User: The target is a Lacticaseibacillus nucleotidyl transferase of the AbiEii/AbiGii toxin family: MVMAYNVETILAEKLESMVARKDLNTRLKDYYDLYLFDKVQIQNINSKTLKAALLATAKLRGTEGSLSSYTATIETLRTDTTLRSLWLKYQERNEYARGIEYAATCDAALDLVNAIGLP

The starting antibody Fv is: VH: QVQLVESGGGVVQPGRSLRLSCAASGFTFSNYGMHWVRQAPGKGLEWVAIIRFDGSEKYYADSVKGRFTISRDNSKNTLHLQMNSLRAEDTAIYYCARGKNGKSLYGGALAMDVWGQGTTVTVSS VL: QSVLTQPPSVSEAPRQRVTISCSGSSSNIEGHLVNWYQQFPGKAPKLLIYYDDDRASGVSDRFSGSKSGTSASLAISGLQSEDEAYYYCAAIDDSLNGGVFGGGTKLTVL

Structure prediction before any mutation:
Amino acid sequence: MVMAYNVETILAEKLESMVARKDLNTRLKDYYDLYLFDKVQIQNINSKTLKAALLATAKLRGTEGSLSSYTATIETLRTDTTLRSLWLKYQERNEYARGIEYAATCDAALDLVNAIGLP
Amino acid sequence: QVQLVESGGGVVQPGRSLRLSCAASGFTFSNYGMHWVRQAPGKGLEWVAIIRFDGSEKYYADSVKGRFTISRDNSKNTLHLQMNSLRAEDTAIYYCARGKNGKSLYGGALAMDVWGQGTTVTVSS
Amino acid sequence: QSVLTQPPSVSEAPRQRVTISCSGSSSNIEGHLVNWYQQFPGKAPKLLIYYDDDRASGVSDRFSGSKSGTSASLAISGLQSEDEAYYYCAAIDDSLNGGVFGGGTKLTVL
């Protein structure tokens, strides 16, 4: 059986990676993608499906212990000055991201987490 | 002047333990993530471990996971590496290094802007 | 053998330009930031380039970094005998869940 990748699975993997990789997470494209889907395409995202995909991803990767701290972790990321500086560099290279504040990418991740209701 | 000074290296037999220390000065130690990097004789650099500025998160290379423990004492401006179950392949110069990121959760991008001179560990029968 | 591949050595004449390559994958170079270190024999490494292309404090603008896809490059222009050293690329790797260095490149100035 071949499992089709859907947008909720993709977002779940990006959210899990953002939170669970903590000090190792420097994939700024994931921050942009979370922003894009939250601000432009949230109507096309099924909250139950996203939650199920996130729980499945965390189980597969052995990171279920992080699920209760997603909000707190993203709040901490939001104020990180190093990540903000890396975001500015990402924008220099990627015109489609110019005009988006770093904090807005983190707020988008929080919106998605709030929509699915983690423990 | 910003400085890191390693100590605790020596010659030990396989299976034994050593504890390395790194004394930091000239900067606010508790604002920086810290790394251990090693270099075997005649070989390249190998990342060993990182610890967050507040000590709350630690990461290890697979080659040392379960045997080495990184720790820090921010009140004494010291970084440590407890090395247990030493093997011949652990023979190397061990450097401590400061992450460039300052007071930030994400000092783990491997941008290490201050290095010590290293301390030598030899594991030999 | 590292997941980041560098040529073991490169050489070039004084005042010329040389590039040192670092080849990786989507789990390291493409997805994460690349840093470059210079190491003279018997000395600790020195950060040259961080976050793909930013020069560290005190580093000459003759040194530059770039990245495309799964490859990164360190370029050194106006080669001088003092540039003879080992050069290492470094990045985070998702599969190793930690840091990795390339194998190192010995630069010889002819």

How does it sit?

Reply: The heavy chain (HC) meets a target loop, with HC E57 and HC R52 forming salt bridges to K22 and D23. The light chain (LC) rests against target L24 and L86, while its aspartates pair with R21, R27, K89 and R93. Residues without a chain label are the target's, and numbering is sequential along each chain. All structures and binding effects here are computed, not measured.

User: What do HC Y106F, LC H32D and LC I92F do?

Reply: Together they are expected to help, and this variant becomes the incumbent, the design that further substitutions build on. HC F106 keeps contact with target D23 and trades K22, N25 and L83 for L24. LC D32 retains the hydrogen bond to T26 and adds packing against T26 and R27, whose charge should suit an acid. LC F92 reaches R21 as well as L24. No single substitution can be credited.

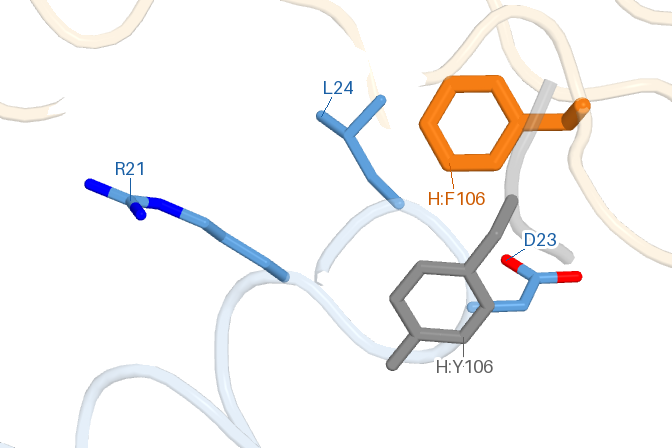
HC Y106F is shown near target R21, D23 and L24, with the old side chain gray, the new one orange and target residues blue. Here and below, any dashes link polar atoms that lie close in one sampled model; the discussion ignores those that don't recur across predictions.

User: And HC F53D with HC L110F?

Reply: This pair is expected to help and is carried forward. HC F53 only grazes target D23, and the aspartate has no lasting contact. HC F110 reaches L24, which the leucine does not, plausibly covering that hydrophobic side chain better. HC L105 also gains a backbone hydrogen bond to D23.

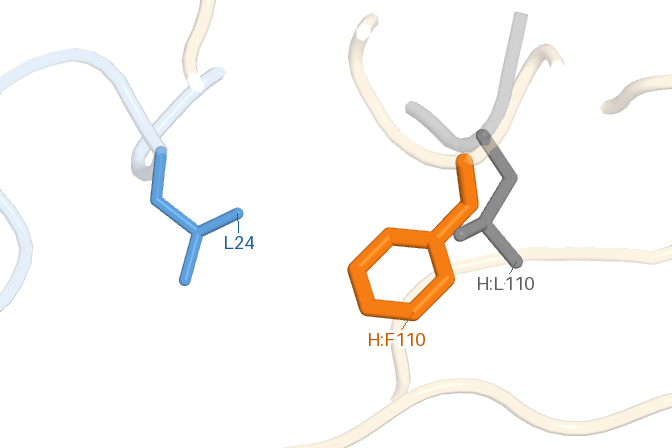
HC L110F is shown with target L24.

User: What about LC S27W, LC G31I and LC D52W?

Reply: They are expected to hurt badly, so the incumbent stays. LC I31 settles against target R27, but LC W27 loses the serine's backbone hydrogen bond there. LC W52 exchanges a salt bridge with R93 for packing against K89. Bulk seems a poor replacement for polar pairing on this basic surface.

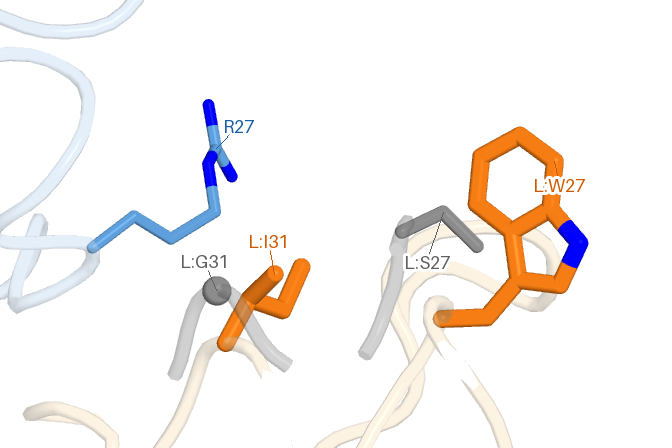
LC G31I and LC S27W are shown with target R27.

User: How do HC S104H, LC L33R and LC D53W fare?

Reply: The variant is expected to hurt greatly and is dropped. In the incumbent, HC S104 hydrogen-bonds to target T82, LC L33 lies against T26 and L86, and LC D53 pairs with K89 and R93. The variant cannot be placed reliably, so blaming lost packing or charge pairing is conjecture.

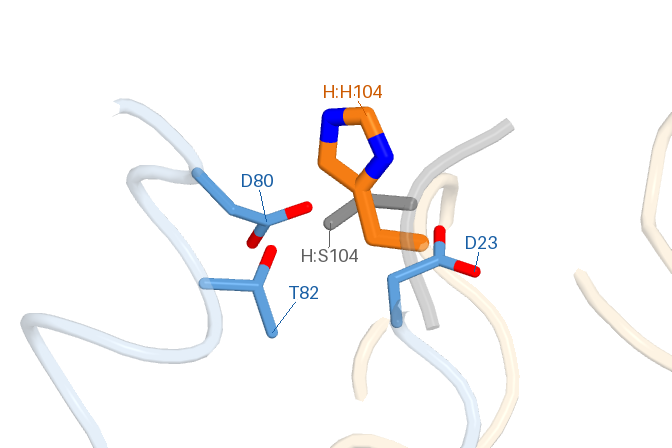
HC S104H is shown with target D23, D80 and T82.

User: What does HC G33Y do alone?

Reply: It is expected to hurt severely, and the glycine stays. The tyrosine adds a hydrogen bond to target D23 where glycine has no contact. Meanwhile HC S104 and HC L105 lose their bonds to T82 and D23, and HC E57 stops packing against K22. The ring may fit these surroundings poorly.

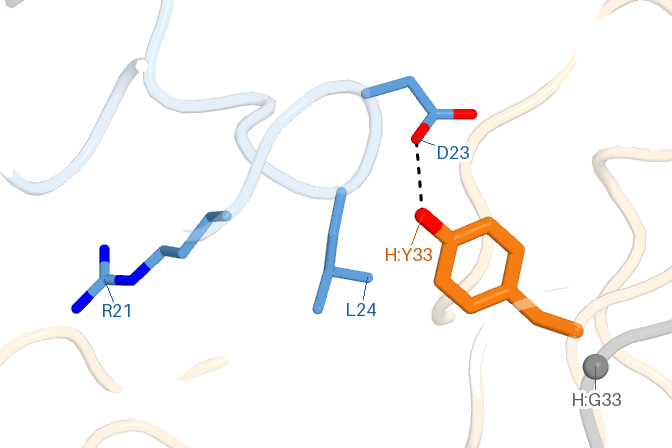
HC G33Y is shown with target R21, D23 and L24.

User: And HC I50L, HC S104R and LC L33T?

Reply: Little change is expected, so the incumbent stands. HC L50 sits more firmly against target L24, HC R104 swaps the T82 hydrogen bond for a salt bridge with D80, and LC T33 keeps L86 but loses T26. Gains and losses may cancel.

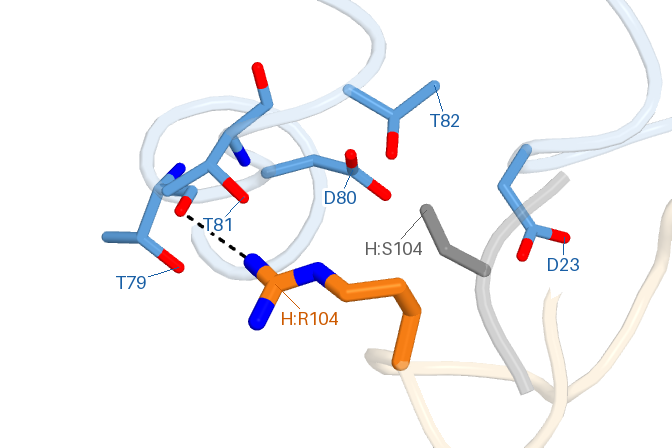
HC S104R is shown with target D23, D80 and T82.

User: What about HC G33Y, HC D53Y and LC Y51V?

Reply: The combination is expected to help and becomes the incumbent. Both HC positions go from no stable contact to hydrogen bonding and packing with target D23, and HC Y33 also meets L24. LC V51 keeps the L86 contact and backbone bond to K89, adding packing against K89. Since HC G33Y alone is unfavorable, its effect evidently depends on one or both accompanying substitutions.

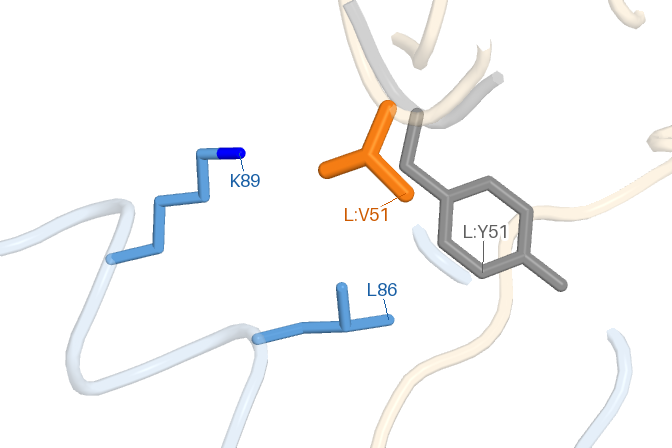
LC Y51V is shown with target L86 and K89.

User: How does HC R52Y fare?

Reply: It is expected to be about neutral and is not kept. The arginine pairs with target D23 but sits near the similarly charged K22. Tyrosine removes both attraction and repulsion, hydrogen-bonds to the R21 backbone and lies against K22 and L24, apparently an even trade.

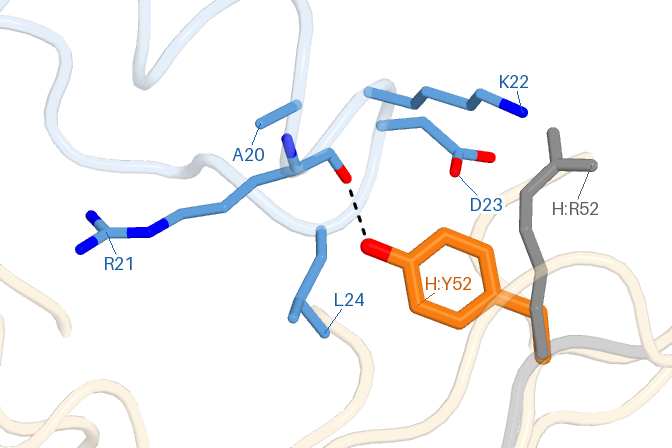
HC R52Y is shown with target A20 through L24.

User: And HC K100I with HC S104Y?

Reply: No real difference is expected, and the incumbent remains. HC K100's salt bridge with target D23 and HC S104's backbone bond to T82 disappear, and neither new residue engages the target. Those contacts appear dispensable here.

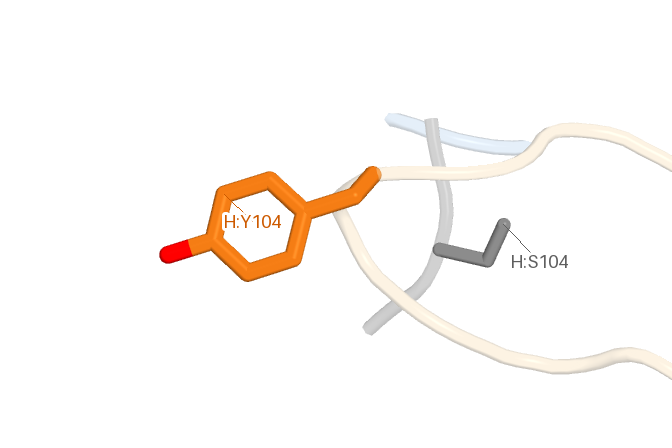
HC S104Y is shown, with no target residue near enough to draw.

User: What do HC F106I and LC N28R do?

Reply: They are expected to hurt sharply and are discarded. In the incumbent, HC F106 only brushes target T82 and LC N28 has no consistent contact. The variant has no dependable placement, and the contacts do not explain the drop.

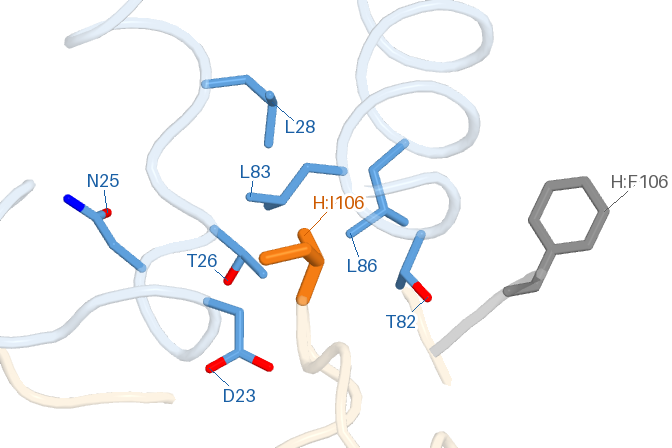
HC F106I is overlaid on the incumbent's pose, near target D23, T26, T82 and L86.

User: What about HC G102H and LC D53P?

Reply: This variant is expected to hurt a great deal and is set aside. HC position 102 skims target D23 either way, but LC P53 loses the salt bridges to K89 and R93, and HC Y53 lets go of D23. Lost charge pairing is a plausible cause, though proline may also distort its loop.

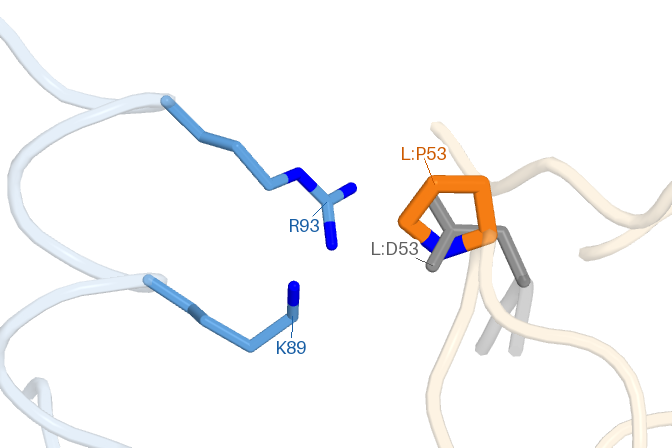
LC D53P is shown with target K89 and R93.

User: And LC V51Y, LC D53I and LC D54K?

Reply: These are expected to hurt heavily, leaving the incumbent in place. They replace the valine against target L86 and K89, remove acids paired with K89 and R93, and add a positive charge. Repulsion is a reasonable guess, but the variant's pose is too uncertain to show it.

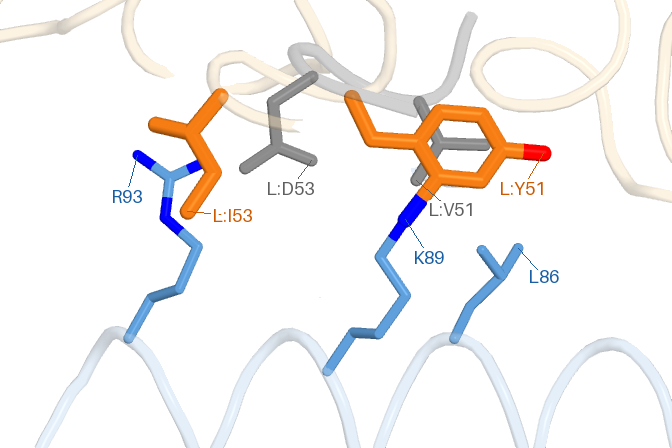
LC V51Y and LC D53I are shown with target L86, K89 and R93.

User: How does LC G31L with LC V51Y fare?

Reply: The pair is expected to hurt substantially and is not adopted. LC L31 presses against target R27 and K29, where glycine makes only glancing contact. LC Y51 keeps L86 but loses K89. Earlier incumbents carry that tyrosine, so either its setting matters or the bulk at LC position 31 is costly.

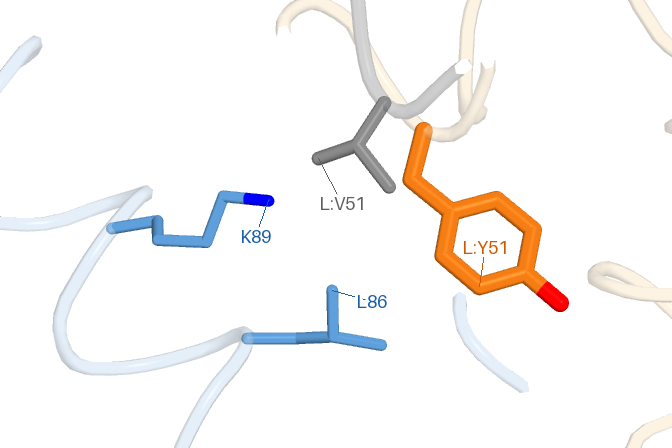
LC V51Y is shown with target L86 and K89.

User: What does HC Y33H do?

Reply: It is expected to hurt badly, so the tyrosine stays. Histidine still touches target L24 but loses the hydrogen bond and packing with D23, and HC Y53 loses D23 too. This suggests that the tyrosines support each other, and that the shorter ring cannot fill the role.

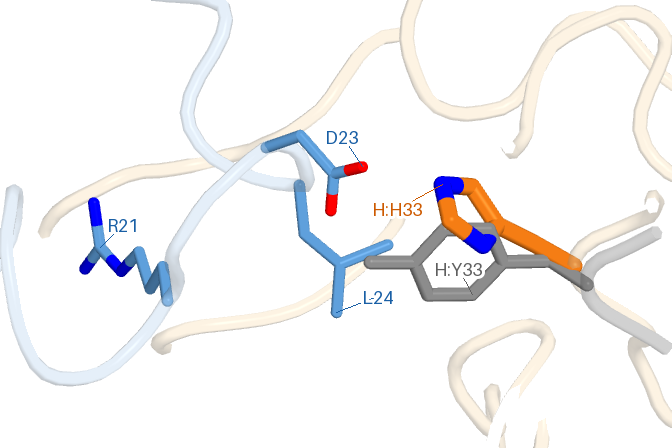
HC Y33H is shown with target R21, D23 and L24.

User: And HC F110Y with LC D32E?

Reply: Though conservative, they are expected to hurt severely and are dropped. In the incumbent, HC F110 lightly touches target L24, while LC D32 bonds to T26 and lies against T26 and R27. There may be no room for an added hydroxyl or a longer acid, but no reliable pose is available to tell.

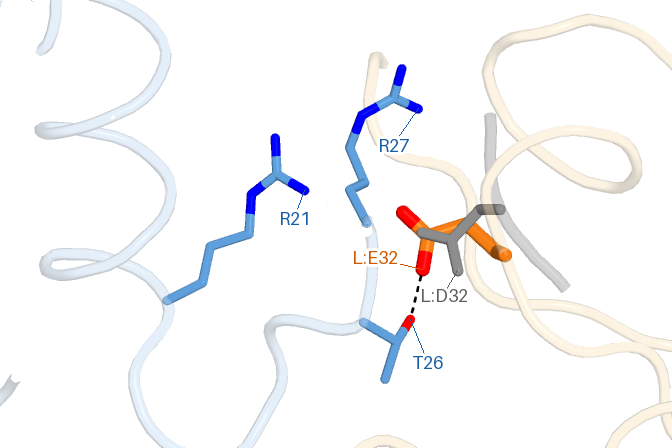
LC D32E is shown with target R21, T26 and R27.

User: What about HC L105N?

Reply: It is expected to help and joins the incumbent. The leucine rests on target S85, whereas asparagine has no persistent contact, and HC S104 loses its backbone bond to T82. The contacts do not account for the gain.

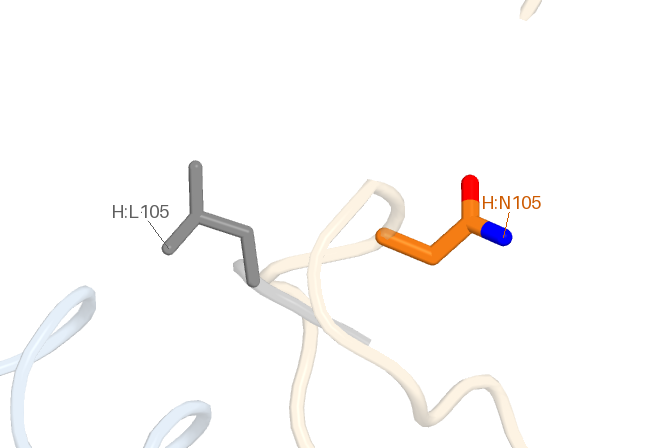
HC L105N is shown, with no target residue near enough to draw.

User: Which design is best overall?

Reply: The one carrying HC G33Y, HC F53Y, HC L105N, HC Y106F, HC L110F, LC H32D, LC Y51V and LC I92F. It is predicted to be far better than the start, with a confidently modelled interface: VH: QVQLVESGGGVVQPGRSLRLSCAASGFTFSNYYMHWVRQAPGKGLEWVAIIRYDGSEKYYADSVKGRFTISRDNSKNTLHLQMNSLRAEDTAIYYCARGKNGKSNFGGAFAMDVWGQGTTVTVSS VL: QSVLTQPPSVSEAPRQRVTISCSGSSSNIEGDLVNWYQQFPGKAPKLLIYVDDDRASGVSDRFSGSKSGTSASLAISGLQSEDEAYYYCAAFDDSLNGGVFGGGTKLTVL

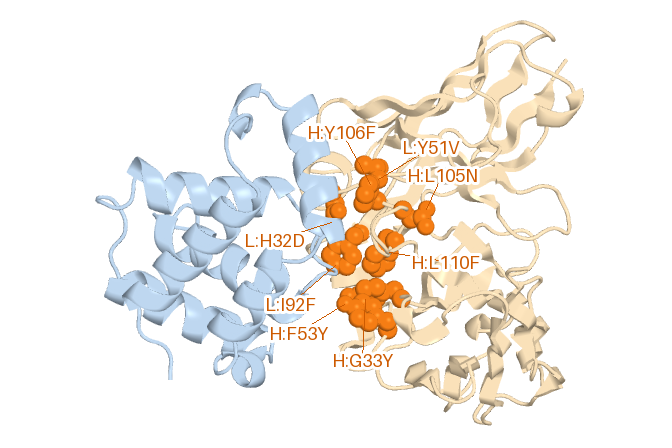
The whole final complex shows the target in pale blue and the binder in pale orange, with side chains that differ from the start as orange spheres.

User: What does this target want from a binder?

Reply: The predictions favor aromatic residues around the target loop: HC Y33 and HC Y53 together hydrogen-bonding to D23, with HC Y59 and HC F110 against L24. They favor hydrophobic cover for L86 from HC F106, LC L33 and LC V51, and a ring against R21 from LC F92.

The target's basic residues are best met by acids: LC D52, LC D53 and LC D54 at K89 and R93, LC D94 at R21 and R27, and HC E57 at K22, with the short LC D32 beside T26 and R27. HC positions 52 and 100 tolerate the replacements tried, and HC position 105 prefers asparagine to leucine.

The predictions argue against histidine at HC position 33, or tyrosine there without its accompanying substitutions. They also disfavor variants that remove the acids facing K89 and R93, enlarge LC G31, or alter HC F106, HC F110 or LC D32, although that evidence comes only from combined substitutions.